The surface this antibody covers belongs to a DUF2019 domain-containing protein from Bacillota. It is built from two stretches of the target chain, each part helix and part loop. The first mixes acidic and basic side chains with exposed greasy ones before running into a small, polar turn. The second is a short loop leading into a helix with more greasy side chains. A good binder therefore has to satisfy charge, polarity and hydrophobic contact side by side.

Target sequence: MKNEIDKFVNACIEKGRFEELGDSKSGNKCYKIIRSVYEQLRDSGRLNELTTLLEHENPYVRLWASSYALQIVPKQAEETLEKLSAIKSVMAGFSAKITLQEWKKGNLKF

Starting antibody, heavy and light variable domains: VH: EVQLQQSGAELVKPGASVKLSCTASGFTFTEYAIHWVKQRPEKGLEWIGRIIPDTGSTKYDPKFQDKATITADTSSNTAYLQLSSLTSEDTAVYYCAGNGFSGFEYWGQGTTLTVSS VL: DIQMTQSPASLSASVGETVTITCRASGNIYGFLAWYQQKQGKSPQLLVYNADYLADGVPSRFSGSGSGTQYSLKINSLQPEDFGSYYCQHHNGDLRTFGGGTKLEIK

Predicted complex (target, then binder):
Amino acid sequence: MKNEIDKFVNACIEKGRFEELGDSKSGNKCYKIIRSVYEQLRDSGRLNELTTLLEHENPYVRLWASSYALQIVPKQAEETLEKLSAIKSVMAGFSAKITLQEWKKGNLKF
Amino acid sequence: EVQLQQSGAELVKPGASVKLSCTASGFTFTEYAIHWVKQRPEKGLEWIGRIIPDTGSTKYDPKFQDKATITADTSSNTAYLQLSSLTSEDTAVYYCAGNGFSGFEYWGQGTTLTVSS
Amino acid sequence: DIQMTQSPASLSASVGETVTITCRASGNIYGFLAWYQQKQGKSPQLLVYNADYLADGVPSRFSGSGSGTQYSLKINSLQPEDFGSYYCQHHNGDLRTFGGGTKLEIK
Repeated sequence: MKNEIDKFVNACIEKGRFEELGDSKSGNKCYKIIRSVYEQLRDSGRLNELTTLLEHENPYVRLWASSYALQIVPKQAEETLEKLSAIKSVMAGFSAKITLQEWKKGNLKF
Repeated sequence: EVQLQQSGAELVKPGASVKLSCTASGFTFTEYAIHWVKQRPEKGLEWIGRIIPDTGSTKYDPKFQDKATITADTSSNTAYLQLSSLTSEDTAVYYCAGNGFSGFEYWGQGTTLTVSS
Repeated sequence: DIQMTQSPASLSASVGETVTITCRASGNIYGFLAWYQQKQGKSPQLLVYNADYLADGVPSRFSGSGSGTQYSLKINSLQPEDFGSYYCQHHNGDLRTFGGGTKLEIK
């Protein structure tokens, strides 16, 4: 219940909300939580747990999970990002487009 | 049935202060940013700033940073715009607007402020 | 600080014509641009957000387009109810700057 995945999901949702509302300061606080959970999962060999989130209802959860999952399941994560990039009604679509472009160039750092 | 209801017209003297209100109904007030927009007679729209009631976070256009103070009371679902040191340039209609995932989806009816000596 | 330059300032057209209003940003706004309609004596109403996404209930004769620094609102087959003022607004980052507006008059 208080596991790393629940924390990651909530922070992704809040990051997206603050981004859409134009509050970059609050969004940056959420990013720190997202990054911290990712590092905990990476360092404990549990990155595969992010793949359970690739079909999550919230587009920001799908965005962050697929972005970090590129390094372990690139084909599946790319598909998620491609579908996200077609969504123009939320800023997550733009972020997915940029993430996918940088990944294809070999520029994406984890 | 989302509504933003604004307070009534104000007539005030130069140098005074005024506090305008915007009360939300029909949506979760804390999930939206509440914006204030100025429109002088026969002029365009000017963004003043916004508050996110959930956190109290504010942001202002630099032109209004020393003129305007935006607050919110989440228990009454009401946002406020306080304008200080009023001059004739502050005579305008003031709108509140609600922003979620898109642009300003919901608008109040506007409050007319007249600053007259 | 992104400034928005909107043109034309005023425009006259007949019912059934097609008109285009443009908006230029002083820097890249990445498609984060909205369009509003304001009829005389009324509050503004959202028409378009994210450059080309129509708000709910907006007729399909309205369309937005653009990228980078240049954006347009097109109104096909003008109707009498389209008379009013139109404003662009960027929503890139934390600020929400409006363009100067376009007054559309129907002949």

Residues are numbered sequentially along each chain, not by an antibody numbering scheme.

On the target, the first stretch includes E14, R17, F18, E19, E20 and L21, then G22, D23, S24 and S26. The second runs from K88 through S89 and V90 to M91 and F94. In the starting model, the heavy chain sits mainly on the first stretch: D54 forms a salt bridge with R17, T55 packs against F18, A33 and I52 cover L21, and F101 rests on E20. The light chain reaches both: Y30 and F32 meet F94, F32 also meets M91, D52 pairs with K88, and D94 hydrogen-bonds to S24.

Every structure here is a computer model, and every effect on binding is a computed score, not a laboratory result.

### Design 1: heavy position 101

The mutation is F to Y at heavy position 101, and predicted affinity falls sharply. The working design remains the starting antibody. Its F101 packs on target E20; with Y101, the model no longer settles on a trustworthy arrangement, so no new contacts can be read. Tyrosine is phenylalanine plus a hydroxyl, and one inference is that the site has little room for the extra bulk.

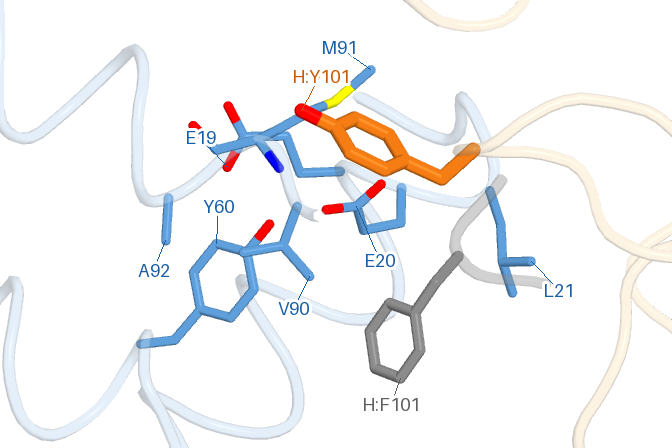
Heavy F to Y at position 101, laid onto the earlier design's pose, with the old side chain gray, the new one orange and target residues including E20, V90 and M91 blue. Here and below, any dashes link polar atoms that lie close in one sampled model; the text counts only contacts that most of the models share.

### Design 2: light position 93

Here G becomes L at light position 93. The mutation is predicted to be very harmful, and the working design is unchanged. G93 only grazes target G22, but it sits next to D94, which hydrogen-bonds to S24. No reliable pose emerges for the leucine version. Glycine has no side chain, so a bulky replacement probably crowds this tight spot.

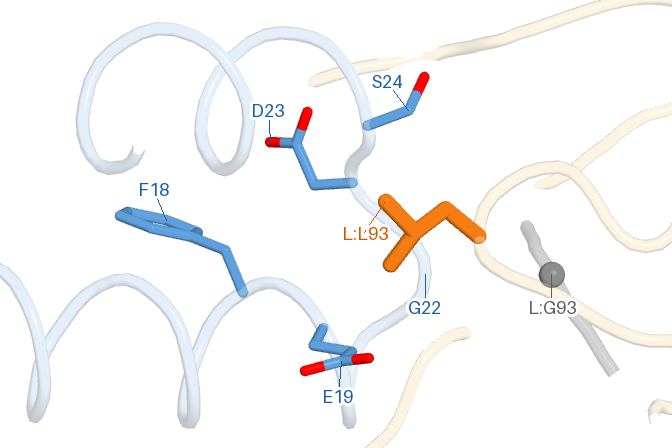
Light G to L at position 93, shown with target residues F18, E19, G22, D23 and S24.

### Design 3: light position 32

F to M at light position 32 sends computed binding down by a large margin, so this mutation is not kept. In the working design, F32 packs against M91 and F94 on the target. Methionine is also hydrophobic, yet the model loses confidence in how the partners fit together. Since M keeps the greasy character but not the ring, aromaticity may be what matters here.

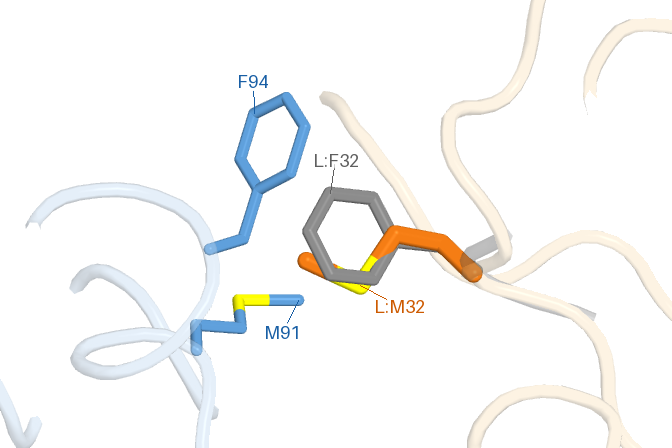
Light F to M at position 32, laid onto the earlier design's pose, near target residues M91 and F94.

### Design 4: heavy position 101 and light position 30

Two mutations arrive together: F to Y at heavy position 101 and Y to M at light position 30. Predicted affinity again falls steeply, and the working design stands. The contacts at risk are F101 with target E20 and Y30 with target F94, but the model gives no dependable placement for either new side chain. The heavy mutation already proved harmful alone in the computation, so this result says little about M30.

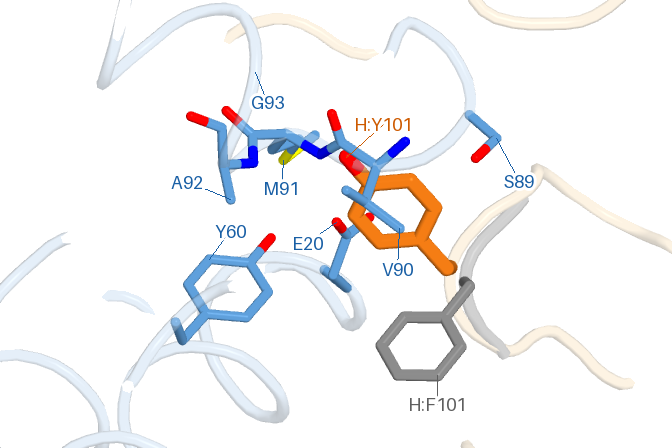
Heavy F to Y at position 101, laid onto the earlier design's pose, with target residues including E20, S89 and V90.

### Design 5: heavy position 32 and light position 53

This design combines Y to E at heavy position 32 with Y to F at light position 53. The pair is predicted to be strongly harmful and is dropped. Beforehand, heavy Y32 lightly touches target L21, while light Y53 packs on S89. Afterwards the interface cannot be modelled with confidence. Setting a charged glutamate beside greasy L21 is a plausible problem, but the two mutations are never separated, so the cause stays open.

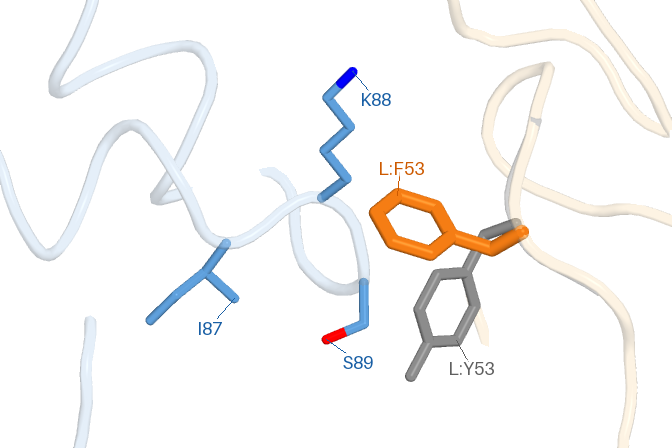
Light Y to F at position 53, laid onto the earlier design's pose, near target residues I87, K88 and S89.

### Design 6: heavy position 100

G to R at heavy position 100 makes predicted affinity rise by a large margin, and R100 enters the working design. The new side chain itself makes only slight contact with target E20 and L21, much as glycine did. The visible gains are nearby: heavy F101 now also packs on V90, the backbone of heavy S102 hydrogen-bonds to E20, and light Y49 hydrogen-bonds to the backbone of S89. A positive charge near acidic E20 may help, though the model shows no salt bridge.

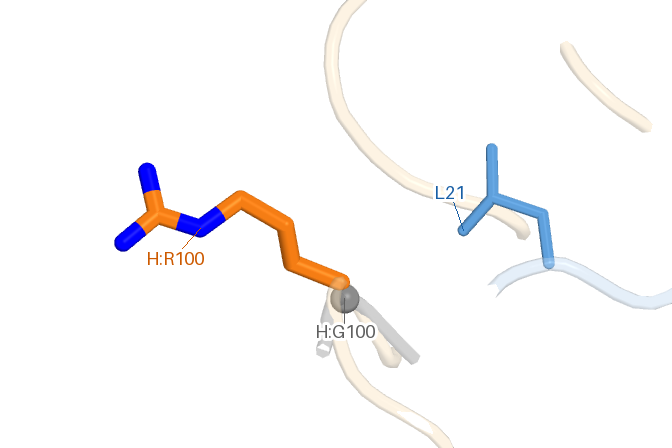
Heavy G to R at position 100, shown with target residue L21.

### Design 7: heavy positions 50 and 101

R to N at heavy position 50 is joined by F to G at heavy position 101. Computed binding goes down sharply, and neither mutation is carried forward. R50 had hydrogen-bonded to the backbone of target G22; N50 merely brushes L21. F101 had packed on E20 and V90; G101 hardly meets E20. The hydrogen bonds from heavy S102 and light Y49 vanish too. Both replacements are smaller, which likely leaves contacts unfilled, but their shares of the loss cannot be divided.

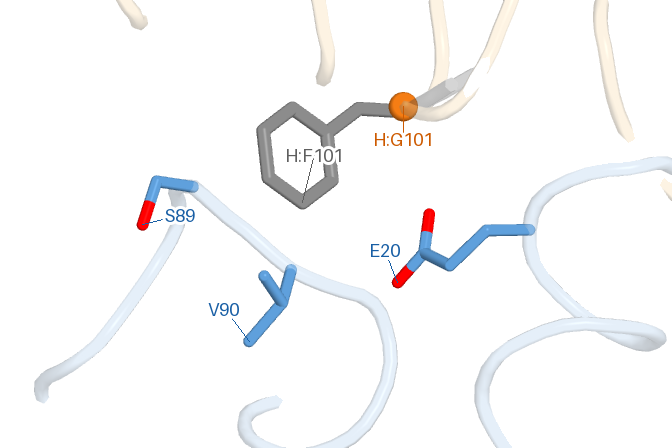
Heavy F to G at position 101, shown with target residues E20, S89 and V90.

### Design 8: heavy positions 55 and 101

The mutations are T to I at heavy position 55 and F to T at heavy position 101. Together they are predicted to be helpful, a plain gain, and both join the working design. I55 still packs on target F18, now with a more hydrophobic side chain, which may suit that greasy neighbor better. At 101 the contact shrinks: T101 only skims E20 and S89, and a hydrogen bond from heavy N99 to the backbone of E20 is lost. So F101 is not indispensable in this setting, but the pair must share the credit.

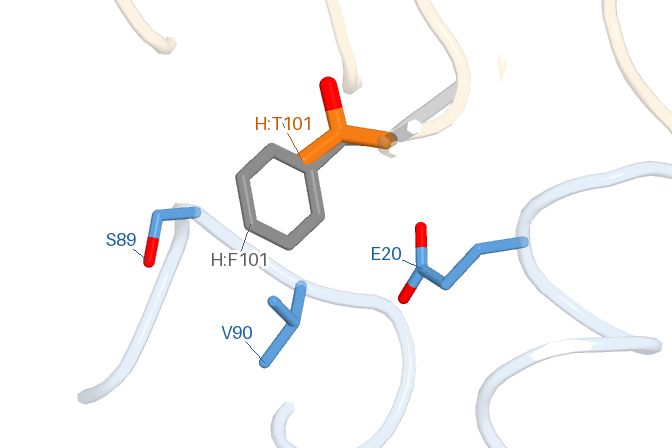
Heavy F to T at position 101, shown with target residues E20, S89 and V90.

### Design 9: heavy positions 99 and 100, light position 32

Three mutations come at once: N to D at heavy position 99, R to W at heavy position 100, and F to L at light position 32. Predicted affinity drops heavily, leaving the working design as it was. N99 and R100 both lie lightly against target E20 and L21, and F32 packs on M91 and F94. No trustworthy pose replaces them. The heavy mutations add a negative charge and remove a positive one near acidic E20, a likely handicap, but L32 could be equally responsible.

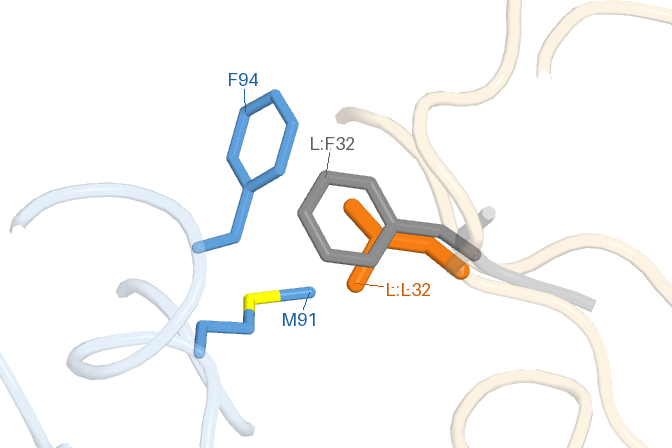
Light F to L at position 32, laid onto the earlier design's pose, near target residues M91 and F94.

### Design 10: heavy positions 54 and 55, light position 32

This design takes D to E at heavy position 54, I to Y at heavy position 55, and F to L at light position 32. The set is predicted to be severely harmful and is rejected. It disturbs the salt bridge from D54 to target R17, the packing of I55 on F18, and the contact of F32 with M91 and F94. The new arrangement cannot be modelled reliably. Glutamate keeps the charge but is longer, and tyrosine is much larger than isoleucine, so poor fit is a reasonable suspicion; no single mutation can be blamed.

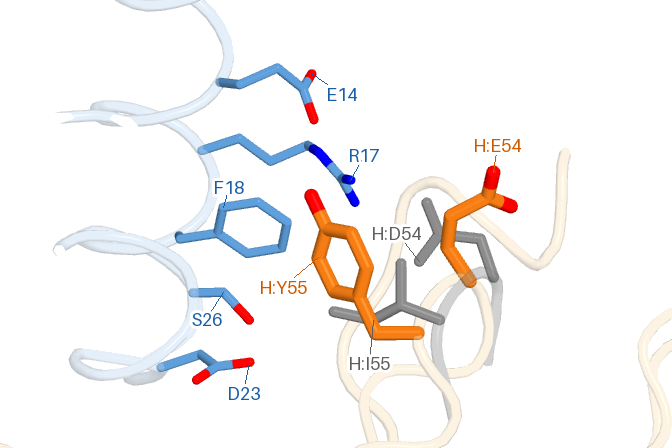
Heavy D to E at position 54 and I to Y at position 55, laid onto the earlier design's pose, with target residues including E14, R17 and F18.

### Design 11: heavy positions 31 and 102, light position 49

The trio is E to K at heavy position 31, S to A at heavy position 102, and Y to V at light position 49. Computed binding goes up clearly, and all three are adopted. K31 packs on target R17 and hydrogen-bonds to it through its backbone, despite the two like charges. A102 keeps the backbone hydrogen bond to E20 but loses the side-chain one. V49 gives up the hydrogen bond to S89 and touches K88 and S89 only lightly. Elsewhere, light H91 now packs on M91 and light R96 hydrogen-bonds to the backbone of E20. These gains may offset the losses, but the contacts do not show which mutation matters.

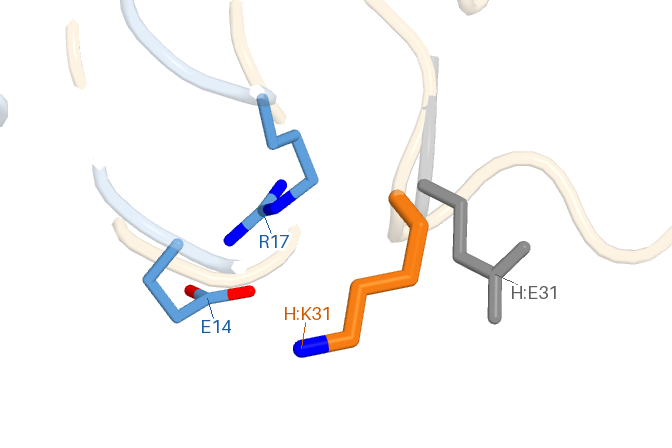
Heavy E to K at position 31, shown with target residues E14 and R17.

### Design 12: heavy position 100

R to K at heavy position 100 is predicted to be harmless, with computed binding about level. The working design keeps R100. Either side chain makes only light contact with target E20 and L21. Both carry a positive charge, which probably explains why they are interchangeable here.

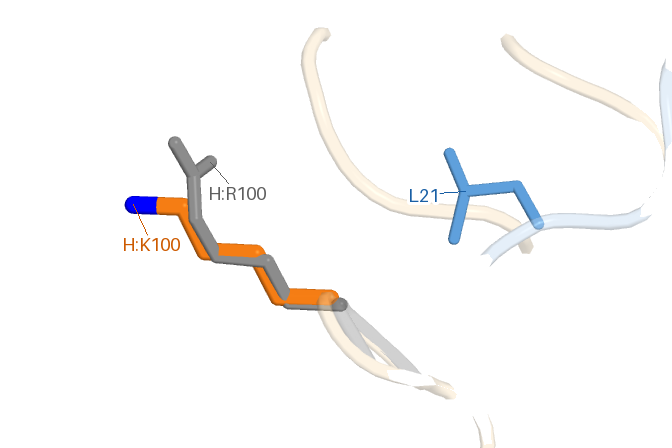
Heavy R to K at position 100, shown with target residue L21.

### Design 13: heavy position 55

With I to F at heavy position 55, predicted affinity falls, a plain rather than drastic loss, and I55 is retained. I55 packs on target F18, whereas F55 finds no lasting contact with the target. The backbone hydrogen bond from heavy K31 to R17 and the packing of light D94 on D23 also disappear. Two aromatic rings might sound like a good match, but the larger side chain may simply fit poorly.

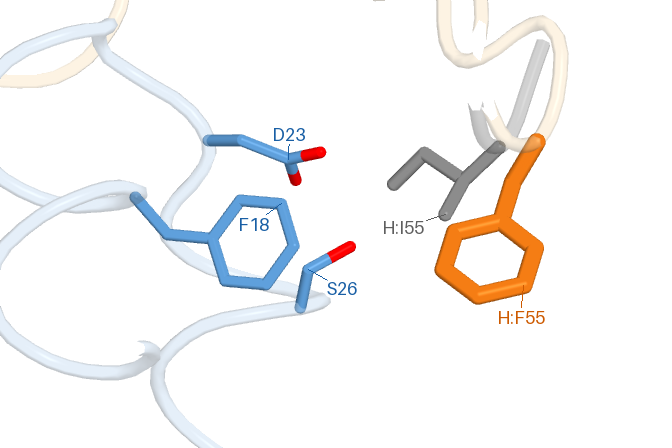
Heavy I to F at position 55, shown with target residues F18, D23 and S26.

### Design 14: light position 30

Y to W at light position 30 leaves predicted affinity essentially where it was, so the working design keeps Y30. Both residues pack on target F94. Tryptophan is another large aromatic side chain, and it seems to preserve the same hydrophobic contact without improving on it.

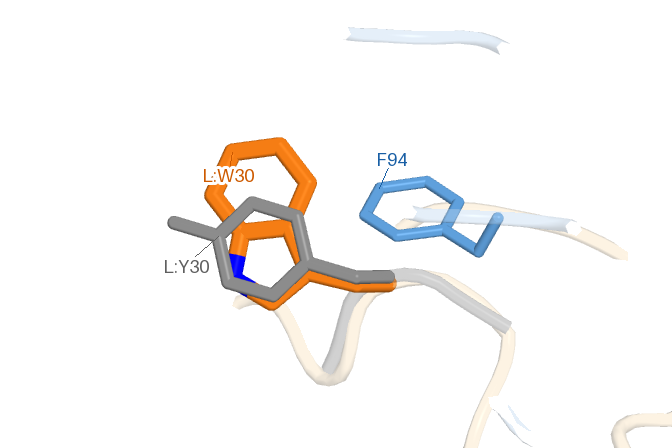
Light Y to W at position 30, shown with target residue F94.

### Design 15: light position 49

The mutation is V to L at light position 49, and it is predicted to be harmless. V49 remains in the working design. Before and after, the side chain only lightly meets target K88 and S89. Valine and leucine are both modest, nonpolar residues, so a near-neutral exchange at such a loose contact is unsurprising.

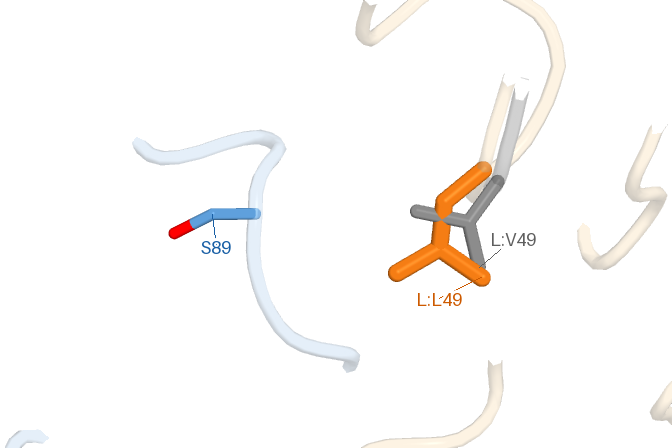
Light V to L at position 49, shown with target residue S89.

### Design 16: light position 30

Now Y becomes V at light position 30. Computed binding barely moves, and the working design again keeps Y30. V30 still packs on target F94, although it is smaller and has no ring. Hydrophobic contact, rather than aromaticity, appears to be enough at this position.

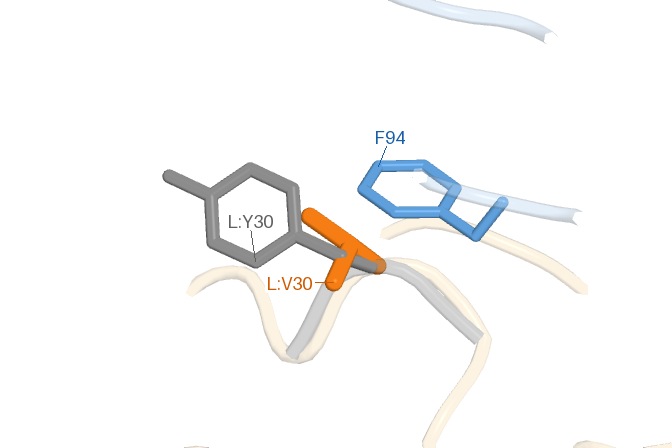
Light Y to V at position 30, shown with target residue F94.

### What this target wants from a binder

The best design overall is the one reached in design 11. It differs from the starting antibody by E31K, T55I, G100R, F101T and S102A in the heavy chain and Y49V in the light chain, and its predicted affinity is far higher.

Final antibody, heavy and light variable domains: VH: EVQLQQSGAELVKPGASVKLSCTASGFTFTKYAIHWVKQRPEKGLEWIGRIIPDIGSTKYDPKFQDKATITADTSSNTAYLQLSSLTSEDTAVYYCAGNRTAGFEYWGQGTTLTVSS VL: DIQMTQSPASLSASVGETVTITCRASGNIYGFLAWYQQKQGKSPQLLVVNADYLADGVPSRFSGSGSGTQYSLKINSLQPEDFGSYYCQHHNGDLRTFGGGTKLEIK

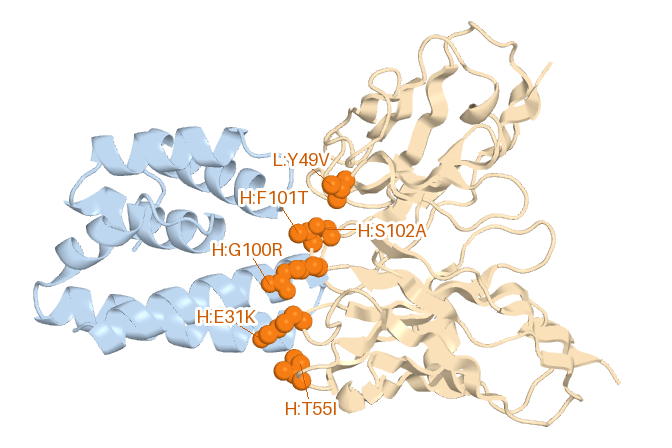
The whole final complex, with the target pale blue, the antibody pale orange and the side chains that differ from the start as orange spheres.

Across the first stretch of the target, the predictions favor a compact hydrophobic residue at heavy 55 against F18: isoleucine works in the model, phenylalanine weakens it, and tyrosine fails in a mixed set. Nearby, D54 pairs with R17 and R50 reaches the backbone of G22. Both are sensible to keep, though their replacements were tested only alongside other mutations.

Near E20 and L21, a positive side chain at heavy 100 is favored, with arginine and lysine equivalent. At heavy 101, tyrosine is best avoided in the starting background, while threonine is acceptable alongside I55; the harm seen with glycine is tangled up with the loss of R50.

For the light chain, phenylalanine at 32 is the safest choice against M91 and F94. Methionine fails alone, and leucine appears only in failing combinations. Position 30 is more forgiving: tyrosine, tryptophan and valine all keep contact with F94. Position 49 accepts valine or leucine equally. Glycine at 93 should stay small, beside a D94 that holds S24. Overall, the predictions favor matching charge and size closely around the first helix and turn, and keeping a firm hydrophobic anchor on the second.